The starting design was a 67-residue minibinder with two helices set against an SCP2 domain-containing protein from Chloroflexota. All structures and outcomes described here were predicted by computation, and none was measured in an experiment.

Target sequence: MPFYKNDEQIYTVMDVLIARLRNEKPNPVDALSSSHMNVRITLSDPAAQITFQGKKRPVNVIYGLSDGRATLEISMTADQMHLILLDKYSIKKGFTSGELKVRGPVWKAMSFAEIFAKGREHYPQVLKDQGLAYA

Starting binder sequence: MMSEKEKKFKRAFEAFLEMLKEEEEEQKEELRSGENSEEAEKEFEEFKKAAKEMLDMFEEERKEIRQ

Structure prediction before any mutation:
């Protein structure tokens, strides 16, 4: 049973989550610029796309299709992203088991995984604020 | 006979090894160019360290699949 109904719901939740992360000190969203990467997360069920433009500060986040190539592309289901952000699915194990697909310099994906680690500190409250039950 | 779990692992590991080969060649070419060589050497050392860590992660996953 997919948790998210559509891409707009994903984008609304993620935009609130990203805004919370930007208020942290240090700002983990802008810290991605140290890797000098554009990172694209491609989701399925439902289909969605989130791109972090990490080659410049401030790091811009694009929801939906965007132009250009990403340095690092990570593919997962929307439910997998949901479980990662709830600390119920290990992104590292997903990668090494082949459940998640990564294209590009995968060794740099470890630094991007820190955004997910910081995100999970806020995600349950963001879901609650959006009126979404989780399970 | 390989399980679906082992097949997925093998495919991910082989893709990872191919990406390591490609990155190693790119890093060596940057070192050969000589331009900003101190930064290039630092990046190569960081690449080697990350690659070792990821190889260790793949080894741990392999052990878990066989348990």
């Amino acid at each position: 049973m997919p948790f998210y109904k559509n891409d707009e719901q994903i984008y609304t939740v993620m935009d609130v989550l990203i805004a919370r992360l930007r208020n942290e000190k240090p700002n983990p969203v802008d810290a991605l610029s140290s890797s000098h990467m554009n990172v694209r997360i491609t989701l399925s069920d439902p289909a969605a796309q989130i791109t972090f433009q990490g080659k410049k500060r401030p790091v811009n986040v694009i929801y939906g299709l965007s132009d250009g190539r990403a340095t690092l592309e990570i593919s997962m289901t929307a439910d997998q992203m949901h479980l990662i952000l709830l600390d119920k699915y290990s992104i590292k194990k997903g990668f090494t088991s082949g459940e998640l697909k990564v294209r590009g310099p995968v060794w740099k994906a470890m630094s991007f995984a820190e955004i997910f680690a910081k995100g999970r500190e806020h995600y349950p409250q963001v879901l609650k604020d959006q009126g979404l039950a989780y399970a | 006979m390989m399980s679906e779990k082992e097949k997925k692992f093998k495919r991910a590991f082989e893709a990872f090894l191919e990406m390591l080969k490609e990155e190693e060649e790119e890093q060596k070419e940057e070192l050969r160019s000589g331009e900003n060589s101190e930064e290039a050497e630092k990046e190569f050392e960081e690449f080697k360290k990350a690659a070792k860590e990821m190889l260790d992660m793949f080894e741990e996953e392999r052990k878990e699949i066989r348990q």

The binder covered a stretch of the target running from K92 to M110, where two helical segments are joined by a loop. From its first helix, K8 lay against the target's G98, F16 against V106, M19 against G104 and V106, and E23 against W107. From its second helix, F47, A50 and M54 also met the target's W107, with M54 extending to F95 and V106. Further along, the binder's M57, F58 and E61 converged on the target's T96 and the residues around it, and E64 formed a salt bridge with the target's K93.

The first variant, A50Q, was predicted to bind more strongly than the starting design. Alanine at this site in the second helix already touched the target's W107, and glutamine kept that contact with a longer side chain, which may cover more of the indole ring while leaving its amide in water. Elsewhere, the binder's F16 gained contact with W107 and M19 lost contact with V106. This variant became the running best.

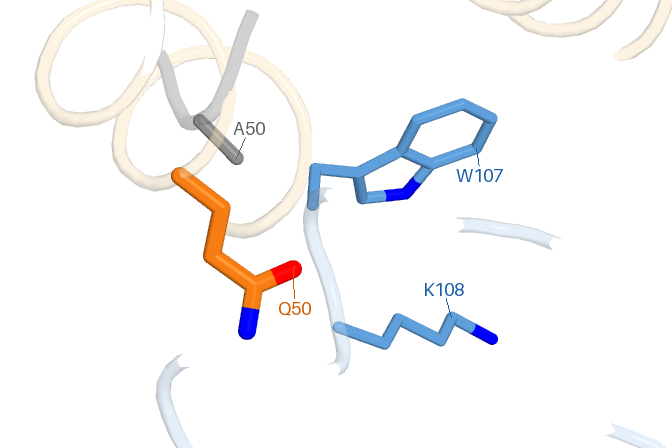
A50Q beside the target's W107 and K108, with the old side chain in gray, the new one in orange and the target's residues in blue. These views use one predicted model apiece and draw its polar contacts as dashes; the text counts only contacts that most of the models share.

With K8Q, the binder's expected affinity fell sharply. The lysine, early in the first helix, had only grazed the target's S97 and G98, yet with glutamine there the binder could no longer be placed reliably on the target. Such light contacts do not explain so large an effect, and the lysine was kept.

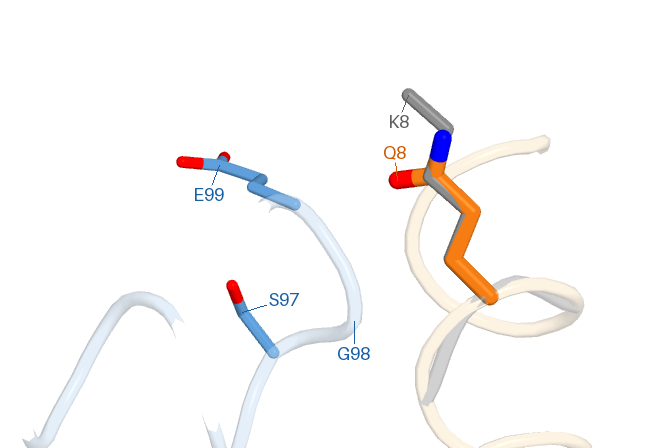
K8Q near the target's S97, G98 and E99.

M19Q greatly strengthened predicted binding. In the running best, this methionine of the first helix rested on the target's G104, P105 and W107. Glutamine stayed against G104 and W107 and formed a hydrogen bond to the backbone of G104. A loop can leave its backbone polar groups exposed, so a polar side chain of similar length plausibly suited this spot better than a hydrophobic one. The mutation was carried forward alongside A50Q.

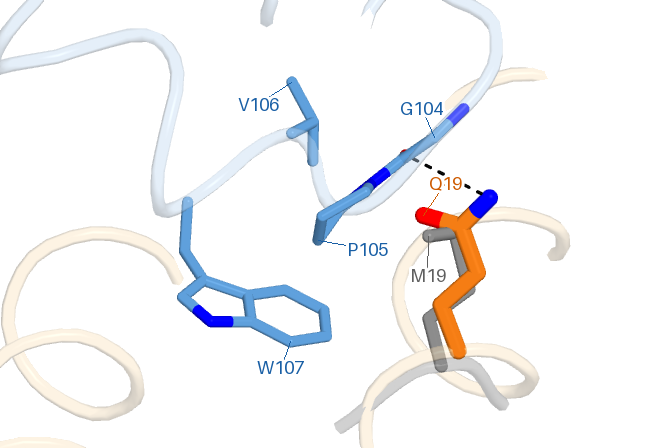
M19Q with the target's G104, P105, V106 and W107.

After K8E, computed binding moved downward relative to the running best. Lysine now sat against the target's G98, whereas glutamate only brushed S97, G98, E99 and K101. A negative charge near the target's E99 could be unfavorable, but repulsion cannot be the whole account, because neutral glutamine had fared worse on the earlier background. The two replacements shared the loss of lysine's length and positive charge, and lysine was again retained.

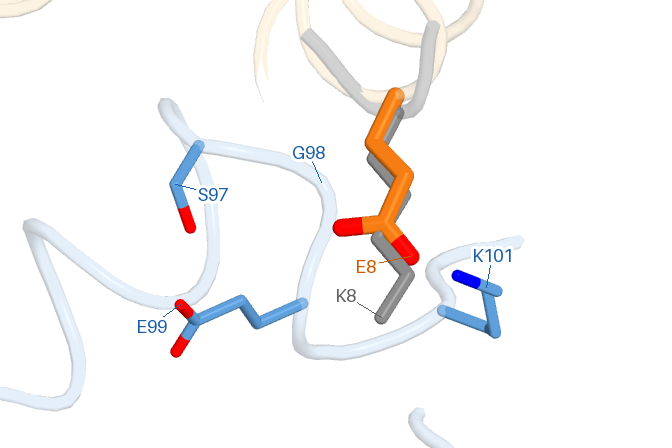
K8E near the target's S97, G98, E99 and K101.

In the A15E+L20A+E61M variant, the binder's modelled hold on the target was stronger. Position 15 made no consistent contact as either alanine or glutamate, and position 20 still touched the target's W107 after leucine was shortened to alanine. In the second helix, E61 had formed a salt bridge with the target's K93 while lying against T96 and S97. Methionine gave up the charge pair but contacted the same residues, and its flexible, nonpolar chain may fit well along the aliphatic part of K93 and the methyl group of T96. No single mutation could be credited, and all three entered the running best.

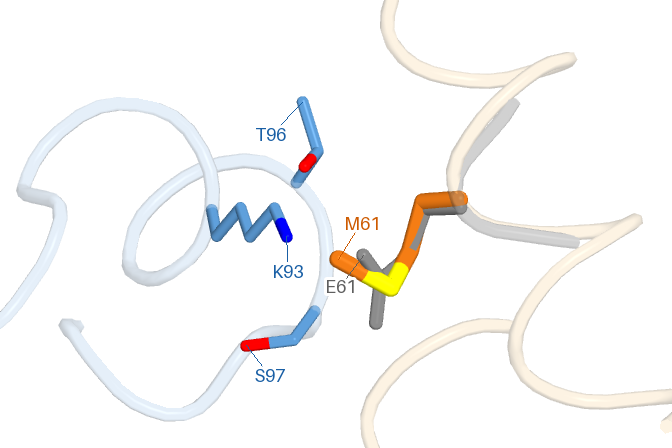
E61M against the target's K93, T96 and S97.

Against this running best, F9H+F16L+M61D was predicted to be far weaker. The binder's F9 had made a backbone-to-backbone hydrogen bond with the target's S97, F16 had lain against V106 and W107, and M61 had covered K93, T96 and S97. The variant had no dependable bound arrangement. Leucine offers less surface than phenylalanine, and aspartate is short, charged and poor at forming helices, while histidine could in principle have kept the backbone bond. The loss could not be divided among the three, and none was kept.

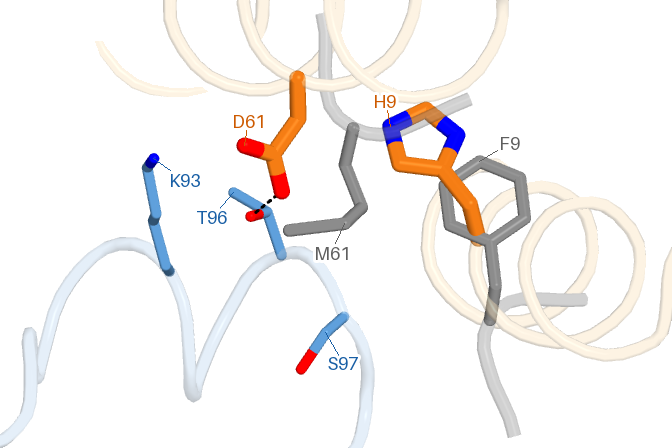
M61D and F9H with the target's K93, T96 and S97.

When the binder carried A51V, its predicted affinity held about steady. Alanine in the second helix had scarcely reached the target's W107, and valine made fuller contact with it. The added nonpolar surface may have been offset by valine's lower preference for helices, or may have mattered little beside a ring already so well surrounded. The running best kept alanine.

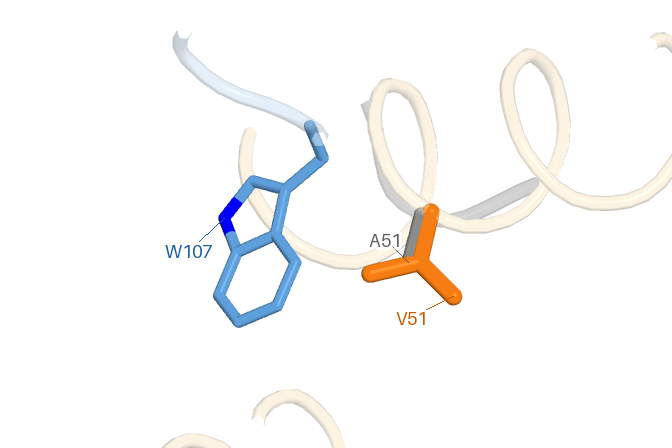
A51V beside the target's W107.

M54I weakened binding in the model. Methionine, in the middle of the second helix, had spanned the target's V106, W107 and M110. Isoleucine retained W107 and M110 but lost V106, and the binder's A20 and Q50 also came away from W107. Isoleucine is hydrophobic too, so the likelier cause was shape: it is shorter and branches close to the backbone, and may have altered how both helices settled around the tryptophan. Methionine was retained.

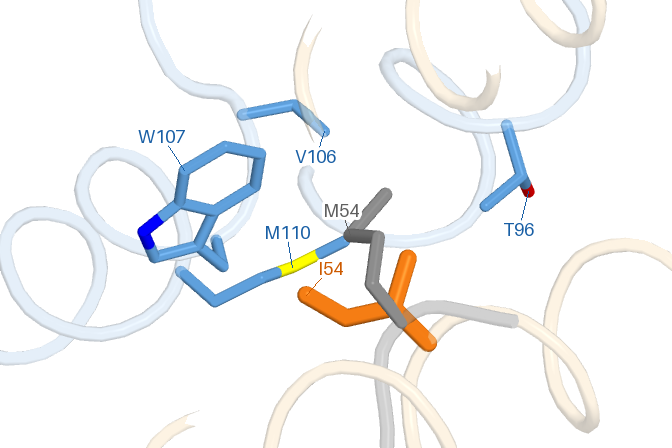
M54I with the target's T96, V106, W107 and M110.

Predicted binding after Q19L+Q50I+M54D moved steeply downward. All three original residues had touched the target's W107, with Q19 also meeting G104 and M54 meeting V106 and M110, and without them no convincing complex emerged. The variant reversed the local chemistry, putting hydrophobic residues in place of both glutamines and a charge against the nonpolar patch. Burying aspartate there would probably be costly, although its share was not isolated. The variant was discarded.

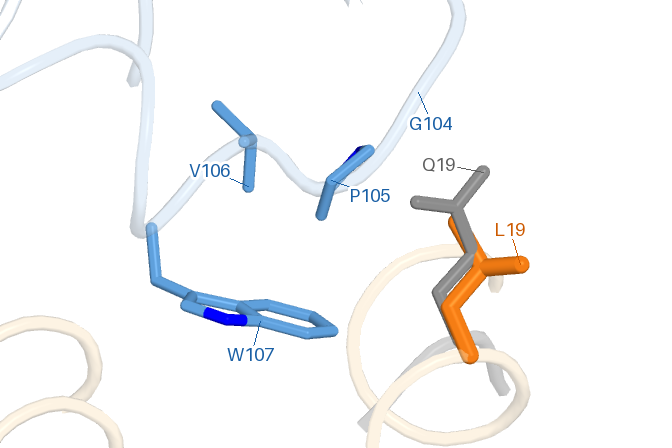
Q19L near the target's G104, P105, V106 and W107, with the variant laid onto the earlier design's pose.

In the Q19M+M54I+M61R variant, the computed hold on the target was much weaker. Methionine at position 19 still touched the target's G104 and W107, while isoleucine at 54 met V106 and W107 but not M110. Arginine at 61 lay against the target's K93 and T96 and hydrogen-bonded to T96 and the K93 backbone, but lost S97. The binder's F58 gained contact with F95, whereas F9 lost its backbone bond to S97, and F16 and A20 left W107.

The new hydrogen bonds were evidently not enough. Methionine at 19 and isoleucine at 54 had each been the poorer choice in a single comparison, so the effect of arginine itself remained uncertain. The running best was unchanged.

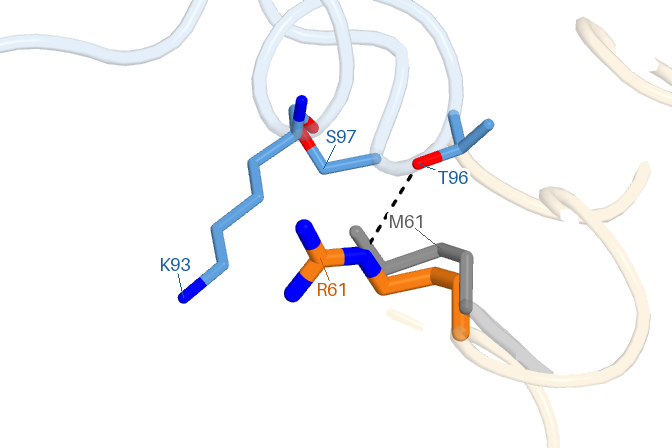
M61R against the target's K93, T96 and S97.

I65L and the running best were roughly equivalent in predicted binding. Near the end of the second helix, neither isoleucine nor leucine made a lasting contact with the target. A conservative exchange outside the interface had little to act on, and it was not adopted.

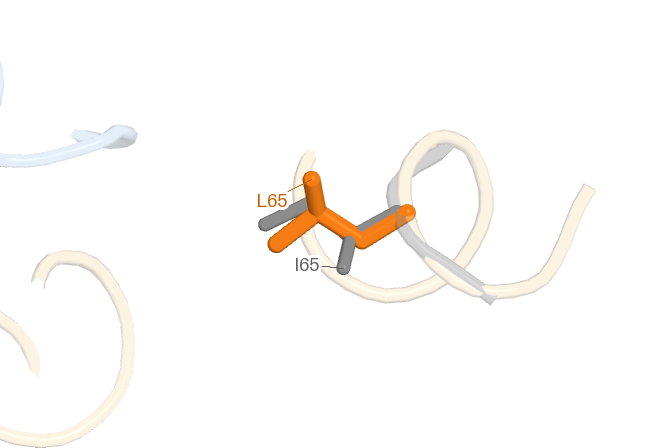
I65L, with no target residue close enough to be drawn.

With M61F in the binder, expected affinity fell. Phenylalanine kept methionine's contacts with the target's T96 and S97 but lost K93, and in the other helix the binder's Q19 lost contact with G104. A rigid ring may have been unable to follow the surface as a flexible chain did, shifting the binder enough to be felt across the interface. Methionine stayed.

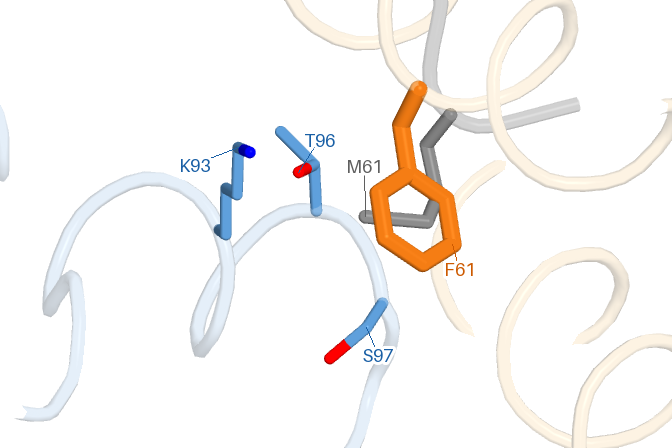
M61F with the target's K93, T96 and S97.

K8Q+Q50E+F58Y severely weakened predicted binding. The binder's K8 had rested on the target's G98, Q50 on W107 and F58 on T96, and the variant could not be positioned with any certainty. It placed a charge beside the tryptophan and added a hydroxyl to the ring at 58. However, K8Q alone had caused a similar collapse earlier, so little could be inferred about the other two mutations. None was carried forward.

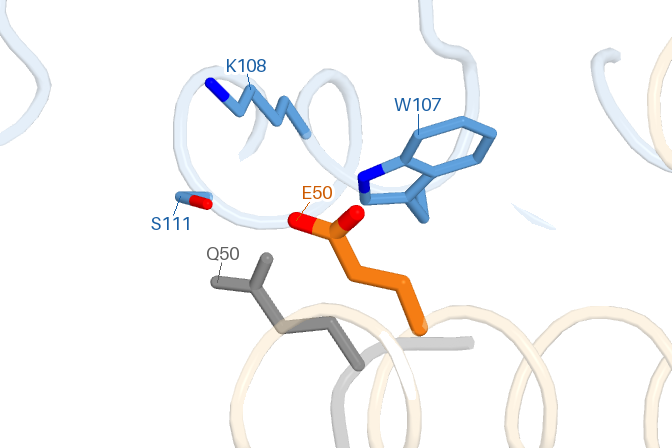
Q50E near the target's W107, K108 and S111, with the variant laid onto the earlier design's pose.

Relative to the running best, modelled binding after F58L dropped a long way. Phenylalanine in the second helix had lain against the target's T96, and with leucine no reliable binding arrangement was found. Since the position stayed hydrophobic, the size or flat shape of the ring probably mattered, either at the target surface or in bracing the binder's helices. Phenylalanine was kept.

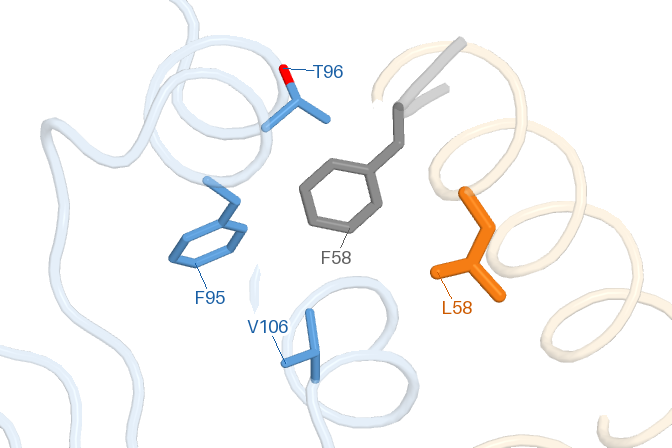
F58L near the target's F95, T96 and V106.

In the K8Q+A12N+Q50M variant, the predicted hold on the target was far weaker. The binder's K8 had contacted the target's G98, A12 had just reached F95 and G98, and Q50 had lain against W107. The variant's placement was too uncertain for new contacts to be read. Asparagine might crowd the space left by alanine and is less favorable in a helix, but K8Q again confounded the comparison, and the variant was set aside.

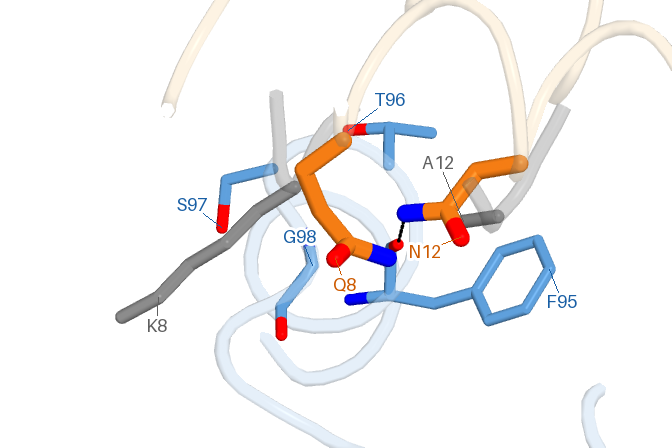
A12N and K8Q near the target's F95, T96, S97 and G98.

M61W was predicted to be much weaker than the running best. Where methionine had fitted along the target's K93, T96 and S97, tryptophan left the binder without a credible position. Together with the smaller loss from phenylalanine, this suggested that the site tolerated rigid rings less well as they grew larger. Methionine was again retained.

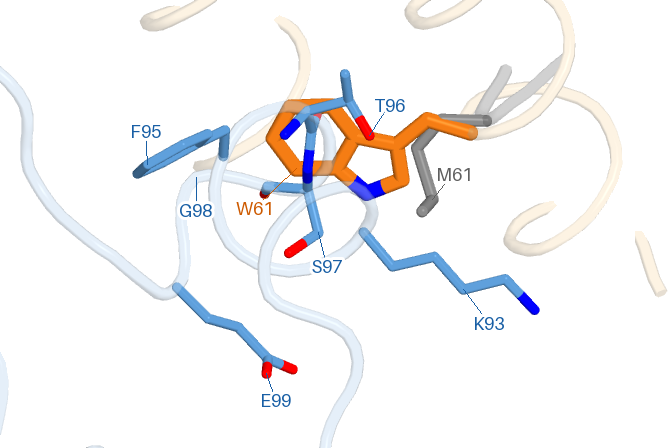
M61W near the target's K93, T96 and S97, with the variant laid onto the earlier design's pose.

When the binder carried Q19E, its computed affinity stayed about the same. Glutamate touched the target's G104 and W107 just as glutamine did. The hydrogen bond to G104 seen when glutamine was introduced was no longer evident in the running best, and a charged glutamate cannot donate one. The earlier gain therefore seemed to reflect a polar side chain of suitable length more than that particular bond. Glutamine was kept.

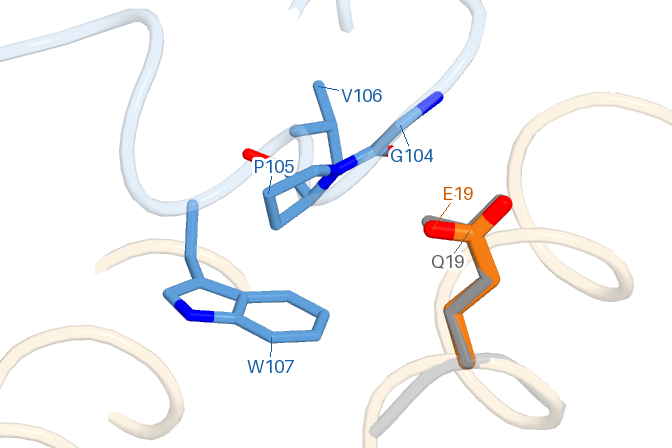
Q19E with the target's G104, P105, V106 and W107.

The best design overall was A15E+M19Q+L20A+A50Q+E61M. It was predicted to bind far more strongly than the starting design, and its interface was modelled with confidence.

Final binder sequence: MMSEKEKKFKRAFEEFLEQAKEEEEEQKEELRSGENSEEAEKEFEEFKKQAKEMLDMFEEMRKEIRQ

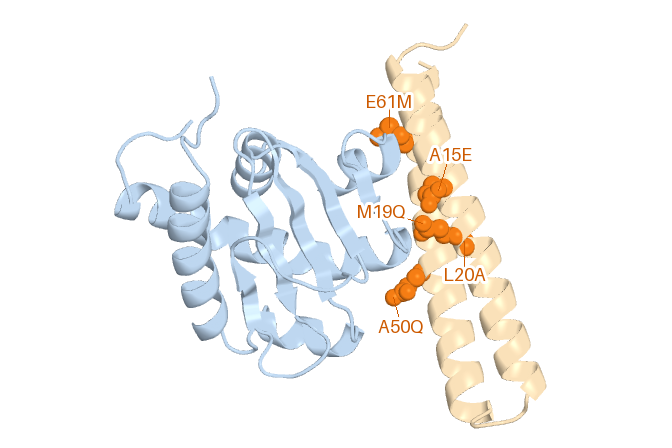
The final complex, with the target in pale blue, the binder in pale orange and the side chains that differ from the start as orange spheres.

Taken together, the predictions favored a binder that surrounded the target's W107 from both helices, using positions 16, 19, 20, 23, 47, 50 and 54. Within this group, they preferred flexible, unbranched methionine at 54, reaching across the target's V106, W107 and M110. They also preferred glutamine over alanine at 50, and polar glutamine or glutamate over methionine at 19, beside the target's G104. Along the target's K92 to G98, they favored lysine at binder position 8, phenylalanine at 58 and methionine at 61, with F9's backbone bond, M57 and the E64 salt bridge completing the contact.

The clearest changes to avoid, on these predictions, were glutamine or glutamate at 8, isoleucine at 54, leucine at 58 and aromatic rings at 61, while valine at 51 and leucine at 65 offered no evident gain. The modelled surface appeared to reward side chains matched to it in shape and polarity, and extra bulk or an extra contact did not by itself improve a design.